Redesigning an antibody against a bacterial DUF5678 protein

The target was a bacterial DUF5678 domain-containing protein, possibly just one domain of it: MAKQQDELIKVVPVRLSELWRKGLAVYERLREQLEREHWGKYVVIEPESGDYEVAPTRPEALLRMRQRHPDKVFISRRIGFLDKKRW

The starting antibody Fv, with its heavy and light chains each numbered sequentially, was: VH: QVQLVQSGAEVKKPGSSVKVSCKASGGTFSNFAISWVRQAPGQGLEWMGGINTKYRTTNYAQKFQGRVTITADESTSTAYMELSSLRSEDTAVYYCARGLYYGSSGLYAAVGLLQIWGQGTTVTVSS VL: QSALTQPASVSASPGQSITISCTGTSSDSEFEPFLSWYQQHPGKAPKLLIFDDIFRASGVSHRFSGSKSGNTASLTISGLQAEDEADYYCSSYFSSYNAVFGTGTKVTVL

Here is the predicted structure of the unmutated complex.
Amino acid sequence: MAKQQDELIKVVPVRLSELWRKGLAVYERLREQLEREHWGKYVVIEPESGDYEVAPTRPEALLRMRQRHPDKVFISRRIGFLDKKRW
Amino acid sequence: QVQLVQSGAEVKKPGSSVKVSCKASGGTFSNFAISWVRQAPGQGLEWMGGINTKYRTTNYAQKFQGRVTITADESTSTAYMELSSLRSEDTAVYYCARGLYYGSSGLYAAVGLLQIWGQGTTVTVSS
Amino acid sequence: QSALTQPASVSASPGQSITISCTGTSSDSEFEPFLSWYQQHPGKAPKLLIFDDIFRASGVSHRFSGSKSGNTASLTISGLQAEDEADYYCSSYFSSYNAVFGTGTKVTVL
Repeated sequence: MAKQQDELIKVVPVRLSELWRKGLAVYERLREQLEREHWGKYVVIEPESGDYEVAPTRPEALLRMRQRHPDKVFISRRIGFLDKKRW
Repeated sequence: QVQLVQSGAEVKKPGSSVKVSCKASGGTFSNFAISWVRQAPGQGLEWMGGINTKYRTTNYAQKFQGRVTITADESTSTAYMELSSLRSEDTAVYYCARGLYYGSSGLYAAVGLLQIWGQGTTVTVSS
Repeated sequence: QSALTQPASVSASPGQSITISCTGTSSDSEFEPFLSWYQQHPGKAPKLLIFDDIFRASGVSHRFSGSKSGNTASLTISGLQAEDEADYYCSSYFSSYNAVFGTGTKVTVL
């Protein structure tokens, strides 16, 4: 296994964009409530406004958000589920 | 509507460099992102890197790190991609493409979602 | 590096429906990536068809639809027409940092 893979690990800074940073902040403010009430569902967030939708499926939440925000970019995650790669 | 117009075809020798330009026309060159994508003959699309013109931040695919330089000049509404140490395998059509704007301030121009494409620039590297 | 795998080719007769799969997503953040789809006719630049998994870009026929379930995204072309003969690419994106393209699918209309 080459030295290149170790260099890749060293050069992996925080990959969060401003979009992701704002979206993460929205999720963190809501985390306790969302995880208590909506574990296993999906949230779709519009990071500039902080608006969001929760639904059992990602497409349901996306459709509602697109109706309210026709020209915005969204981020999305499953509520409460953390895999070990994200630890 | 904004259009992206690229510089003309180039024929290069191995070991040299090429610099392709991408000029936005029909609109303003503010608060957007430009990506560069190439396509070798008979092959698929390959993302090379991009630049956010507001923050002048660049991101390069690992394969091209150290050989590619992407810049932008707001005064001329032009982005540039320079690829050095050319090899015959760099023979391809090189596209610039503009990411989708999002947010009223343009703060989050998406480099990886490509709505508007230039016409392509053929670069031929022959020994 | 993550690769997005597509079938090399798909063919069908006019009026039929086809589905192109795209598998092999990865994530370097807490958020799941979105998928887009591009159409490319010979000698032409790619054209954005679908973004955020399911939404058609402006001016794209309703015959094109996208979906994503788990690690697999799909582009469906219904009512296949001769002008749909082209190469199709999926692409994964999260932000303004990186993109990756799928391996590409040639669609042939019989």

Every structure and binding effect here is a prediction model's presumably sensible guess, and none was measured.

The first step was light Y97L. Tyr97, in CDR-L3, rested against the target's Leu16. The mutation was predicted to be neutral. Leucine found no lasting contact, but the antibody settled a little differently and light Phe94 met the target's Leu19, perhaps making up for the loss. The starting design remained the current lead.

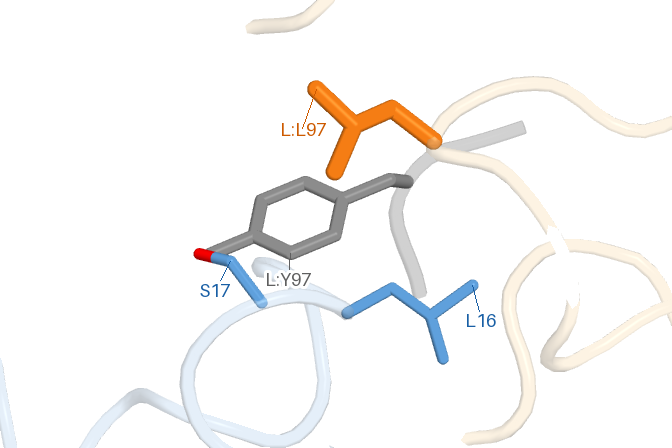
Light Y97L near target Leu16 and Ser17, with the old binder laid onto the new pose, the old side chain in gray, the new one in orange and target residues in blue. Each close-up shows one of several predicted models, with close polar atoms joined by dashes; some don't hold up in repeat predictions, and the text doesn't count them.

Next came light D52K, in CDR-L2, where Asp52 formed a salt bridge with the target's Arg66. Predicted affinity decreased, and the model could no longer place the antibody reliably. Lysine replaces an attraction to Arg66 with a like charge, which was the likely problem. The mutation was dropped.

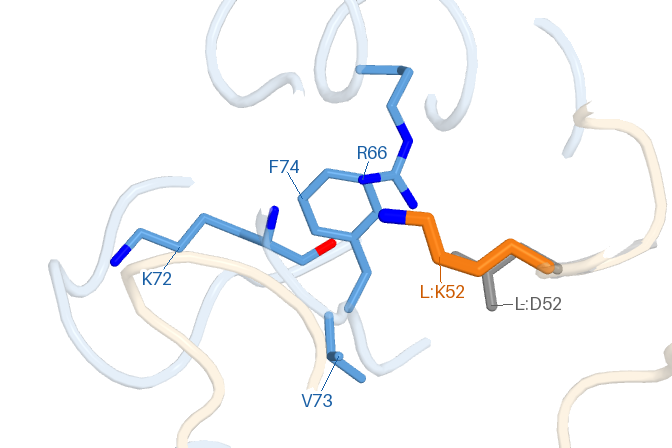
Light D52K, laid onto the earlier pose, with target Arg66, Lys72, Val73 and Phe74.

Step three combined light D52Y and light F55I. Asp52 had its salt bridge to Arg66, while Phe55, in the same loop, lay across Leu62, Leu63 and Arg66 on a target helix. The modelled interaction got much stronger, and this became the current lead. In an adjusted pose, Tyr52 nestled against the target's Leu62, Arg66 and Phe74 and hydrogen bonded to the Phe74 backbone. Ile55 kept hold of Leu63 and Arg66. A ring that covers greasy surface and also offers a hydrogen bond may be worth more here than an exposed salt bridge, though the credit belongs to the pair.

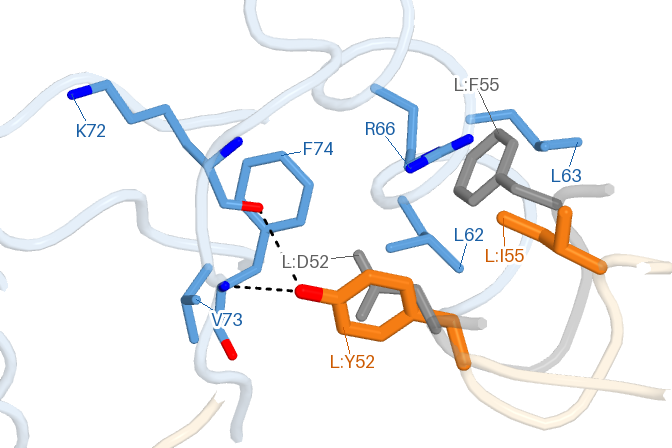
Light D52Y and F55I with target Leu62, Leu63, Arg66, Lys72, Val73 and Phe74.

Step four was heavy S104R, in CDR-H3. In the current lead, Ser104 hydrogen bonded to the target's Glu48. Predicted affinity stayed about level. The antibody moved, leaving the arginine just grazing the target's Glu18, while heavy Tyr102 reached Glu18 and Lys22 and light Tyr97 reached Ser17. One set of peripheral contacts seemed to have been traded for another, and serine was kept.

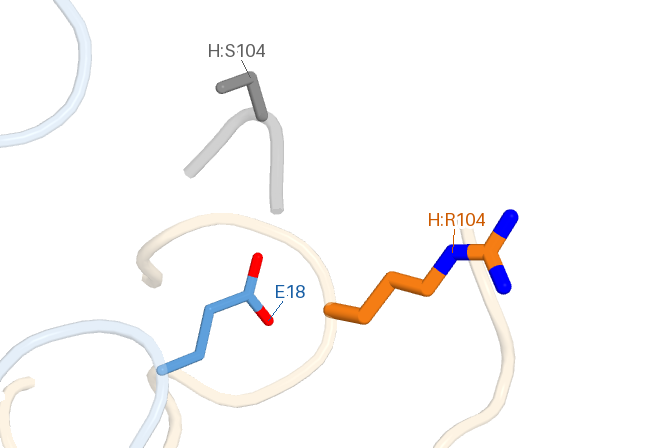
Heavy S104R near target Glu18, with the old binder laid onto the new pose.

Heavy Y108F was then paired with light Y52D. Heavy Tyr108, in CDR-H3, only brushed the target's Leu16, whereas light Tyr52 touched Leu62, Arg66 and Phe74 and bonded to the Phe74 backbone. The pair was predicted to be strongly deleterious, gave no trustworthy binding mode and was discarded. Losing the well-connected Tyr52 seemed a likelier cause than trimming a hydroxyl from Tyr108, although the two were not separated.

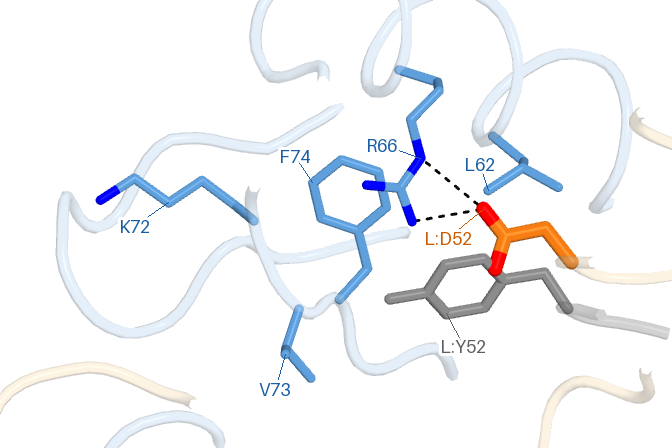
Light Y52D with target Leu62, Arg66, Lys72, Val73 and Phe74.

Step six was light E32Q, in CDR-L1. Glu32 made a salt bridge and a backbone hydrogen bond with the target's Arg58, and its main chain paired with that of Ser76 on a target strand. Predicted affinity fell sharply, and the docking became uncertain. Glutamine has nearly the same shape and can make the same backbone bonds, so the missing negative charge was the probable reason. Glu32 stayed.

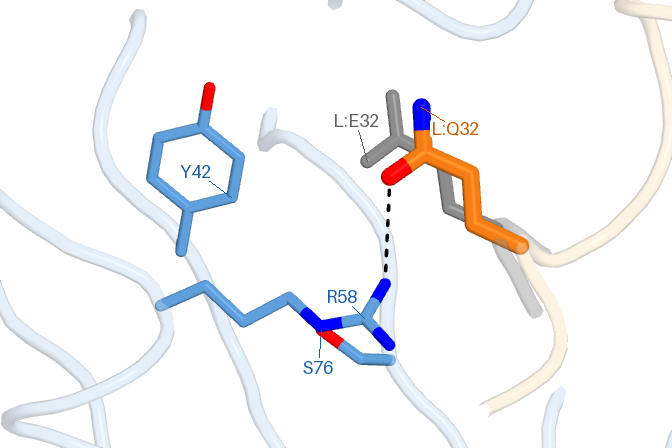
Light E32Q with target Tyr42, Arg58 and Ser76.

In step seven, heavy Y101L replaced a CDR-H3 tyrosine that leaned on the target's Val73. This was expected to neither help nor hurt. Leucine made only glancing contact with the target's Asp71, and a change in pose brought heavy Tyr108 against Leu19. The ring was apparently dispensable, but removing it offered no advantage, so the current lead stood.

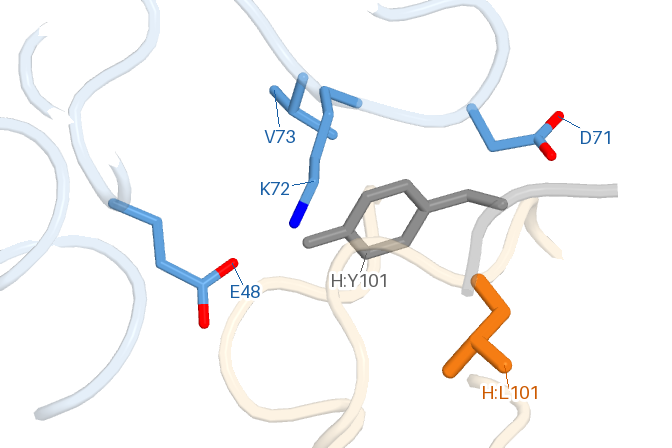
Heavy Y101L with target Glu48, Asp71, Lys72 and Val73.

Light D53F followed. Asp53, in CDR-L2, was another salt bridge partner of the target's Arg58. The modelled interaction got far weaker, with no dependable placement of the antibody, and the mutation was rejected. An aromatic ring can stack on arginine, but here it evidently could not stand in for a small acid. Together with E32Q, this suggested that Arg58 needs both negative partners.

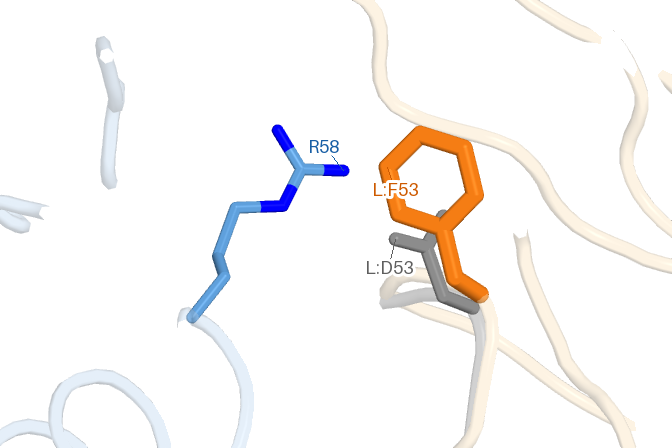
Light D53F, laid onto the earlier pose, with target Arg58.

Step nine was light F34Y. Phe34, in CDR-L1, sat between the target's helix and strand, among Arg58, Leu62, Phe74, Ile75 and Ser76. The mutation was expected to hurt badly, and the model lost its confidence in the complex. Tyrosine adds only a hydroxyl, which may have been pushed into a largely nonpolar spot with no hydrogen bond partner to repay the loss of water. It was not carried forward.

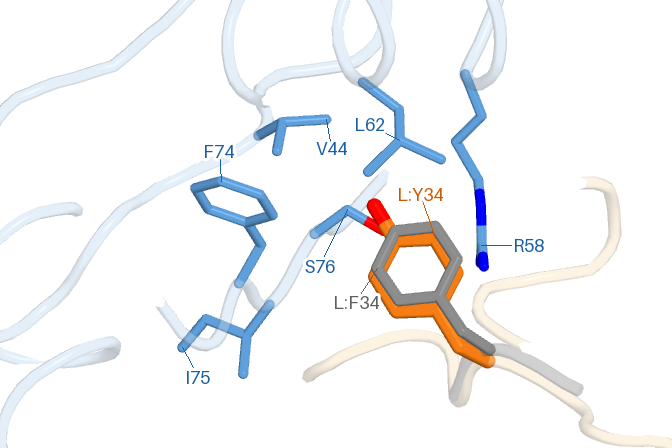
Light F34Y with target Val44, Arg58, Leu62, Phe74, Ile75 and Ser76.

Step ten joined heavy T57D with light S29P. Heavy Thr57, in CDR-H2, had no regular target contact, and light Ser29, in CDR-L1, touched the target's Trp20. Predicted affinity decreased greatly. The antibody was repositioned, with Pro29 against the target's Lys84 and Asp57 still making no lasting contact. Proline restricts the backbone and might have distorted the loop that carries Glu32 and Phe34, but the contacts did not settle the cause. Both mutations were left behind.

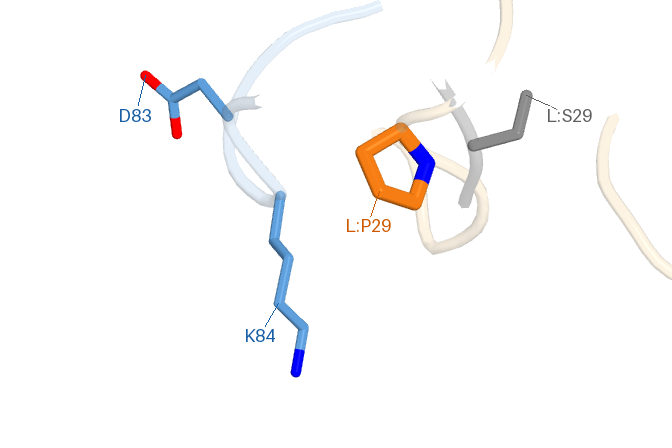
Light S29P near target Asp83 and Lys84, with the old binder laid onto the new pose.

Then came light I55K with light N98T. Ile55 lay against the target's Leu63 and Arg66, while Asn98, in CDR-L3, had no consistent contact. The combination was predicted to be highly deleterious and yielded no credible complex. Lysine would put a positive charge beside Arg66 and cover the leucine poorly, making it the more obvious suspect. The current lead was unchanged.

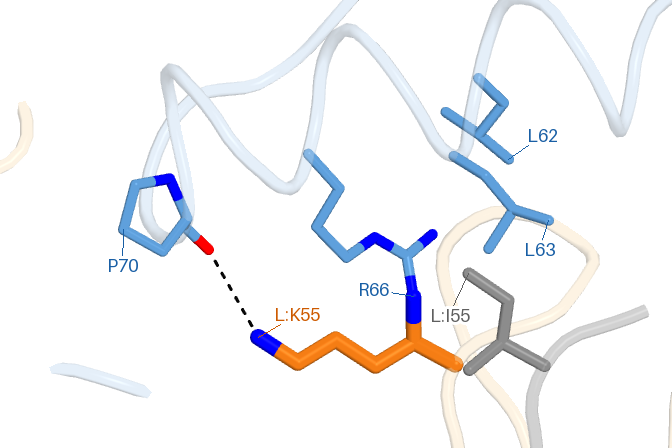
Light I55K with target Leu62, Leu63, Arg66 and Pro70.

Step twelve paired light I55K with light Y93H. Ile55 still had its contacts with Leu63 and Arg66, and Tyr93, in CDR-L3, had nothing steady on the target. The modelled interaction weakened severely, the placement was again unreliable, and the variant was set aside. Two similar losses with different companions pointed toward the shared lysine, though it was never tried alone.

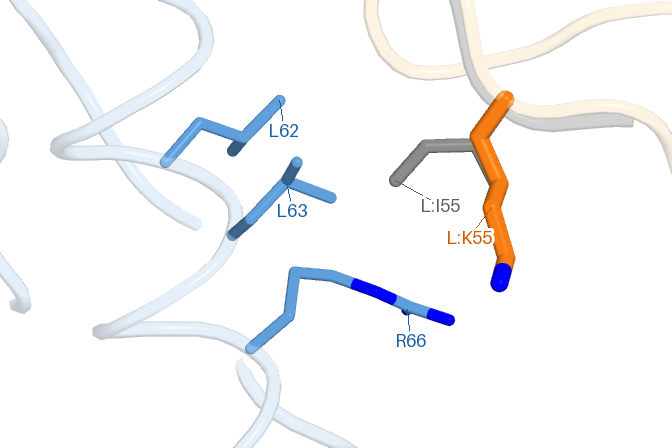
Light I55K, laid onto the earlier pose, with target Leu62, Leu63 and Arg66.

Step thirteen was heavy N59V. Asn59, in CDR-H2, skimmed the target's Pro13 and Leu16. Predicted affinity increased, making this the current lead. Val59 settled against the target's Arg15, and as the antibody shifted, heavy Tyr108 met Leu19 and light Phe94 met Trp20 and Ile75. A small nonpolar side chain probably suited this fairly greasy stretch better than an amide, and the added contacts elsewhere may have contributed.

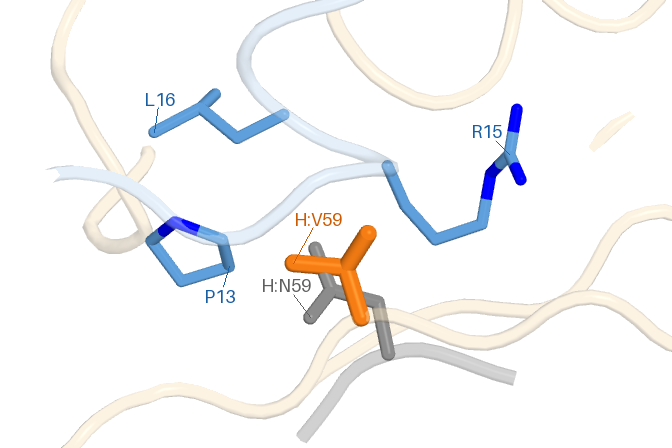
Heavy N59V with target Pro13, Arg15 and Leu16.

Step fourteen combined heavy Y102K and light F34W. Heavy Tyr102, in CDR-H3, rested on the target's Asp71, and light Phe34 was in contact with Arg58, Leu62, Ile75 and Ser76. The pair was predicted to be beneficial and became the current lead. Trp34 reached the target's Val44, kept Arg58, Leu62 and Ser76, and hydrogen bonded to the Phe74 backbone. Lys102 had no persistent contact, and heavy Val59 now lay against Pro13.

Tryptophan was the more plausible source of the gain, though it was not isolated. Its fit suggested that size alone had not been the trouble with F34Y. The indole NH can donate a hydrogen bond from the side of the ring, whereas tyrosine carries its polar group at the tip, where it may have found no partner.

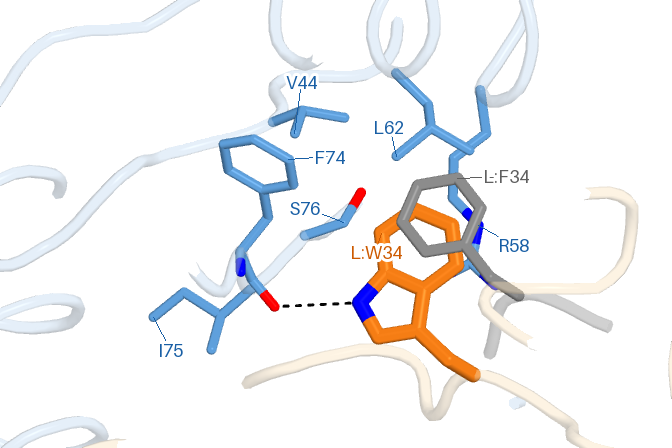
Light F34W with target Val44, Arg58, Leu62, Phe74, Ile75 and Ser76.

Light E30L and light P33S, both in CDR-L1, came next. Glu30 formed a salt bridge with the target's Arg77, and Pro33 touched Trp87 and bonded through its backbone to Arg58. These mutations were expected to hurt a great deal, and the model found no convincing arrangement. Losing a charge pair, loosening the loop or both could have been responsible. Neither was kept.

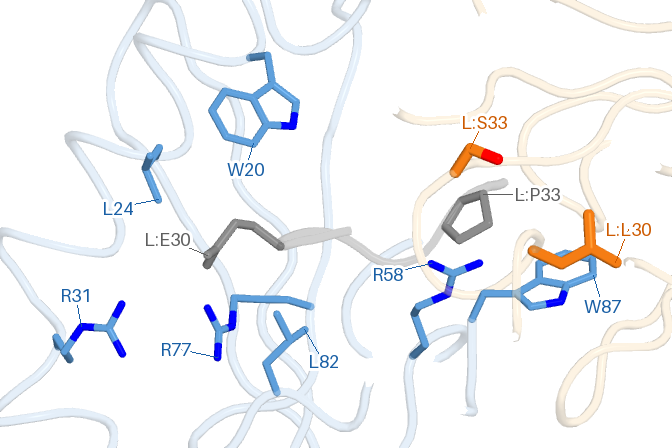
Light E30L and P33S, laid onto the earlier pose, with target Trp20, Leu24, Arg31, Arg58, Arg77, Leu82 and Trp87.

Step sixteen was heavy V59N with light S29I. Heavy Val59 sat against the target's Pro13, while light Ser29 no longer had a stable contact. Predicted affinity dropped steeply, the binding mode became doubtful, and the pair was rejected. Restoring asparagine undid an earlier gain, but earlier designs had docked with it, so the bulky isoleucine may also have disturbed CDR-L1.

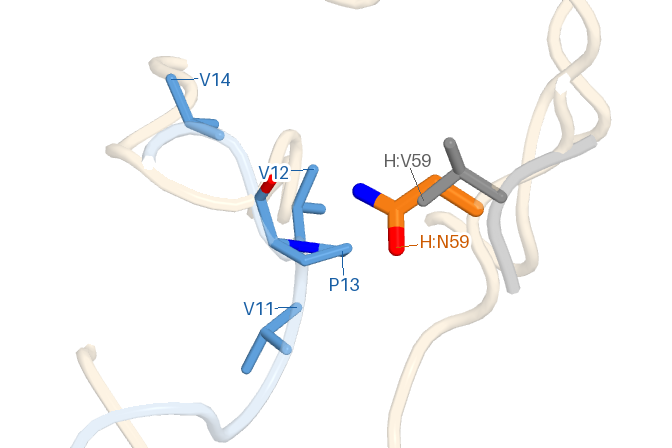
Heavy V59N, laid onto the earlier pose, with target Val11, Val12, Pro13 and Val14.

The best design overall came from step fourteen. It carried heavy N59V and Y102K and light F34W, D52Y and F55I, and had a confidently modelled interface and much higher predicted affinity than the start.

Its sequence was: VH: QVQLVQSGAEVKKPGSSVKVSCKASGGTFSNFAISWVRQAPGQGLEWMGGINTKYRTTVYAQKFQGRVTITADESTSTAYMELSSLRSEDTAVYYCARGLYKGSSGLYAAVGLLQIWGQGTTVTVSS VL: QSALTQPASVSASPGQSITISCTGTSSDSEFEPWLSWYQQHPGKAPKLLIFYDIIRASGVSHRFSGSKSGNTASLTISGLQAEDEADYYCSSYFSSYNAVFGTGTKVTVL

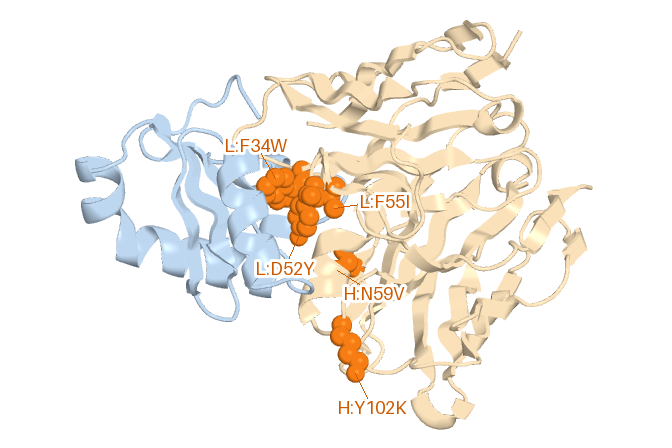
The final complex, with the target in pale blue, the binder in pale orange and side chains that differ from the start as orange spheres.

For this target, the predictions favored an interface carried mainly by the light chain's first two loops. They favored acids at light 32 and 53, facing the target's Arg58, and, less certainly, an acid at light 30 for Arg77 with proline kept at light 33. Tryptophan at light 34 and tyrosine at light 52 covered the surface around the target's Leu62, and each bonded to the Phe74 backbone. Isoleucines at light 54 and 55 lay along the same helix. Light Phe31, never mutated, spanned the patch from the target's Trp20 and Leu24 to Ile75. On the heavy chain, a small nonpolar residue was preferred at 59, while 101 and 104 tolerated the substitutions tried.

The predictions argued against removing either acid near Arg58, placing lysine near Arg66 at light 52 or 55, and using tyrosine at light 34. More tentatively, they also disfavored replacing light Ser29 with proline or isoleucine.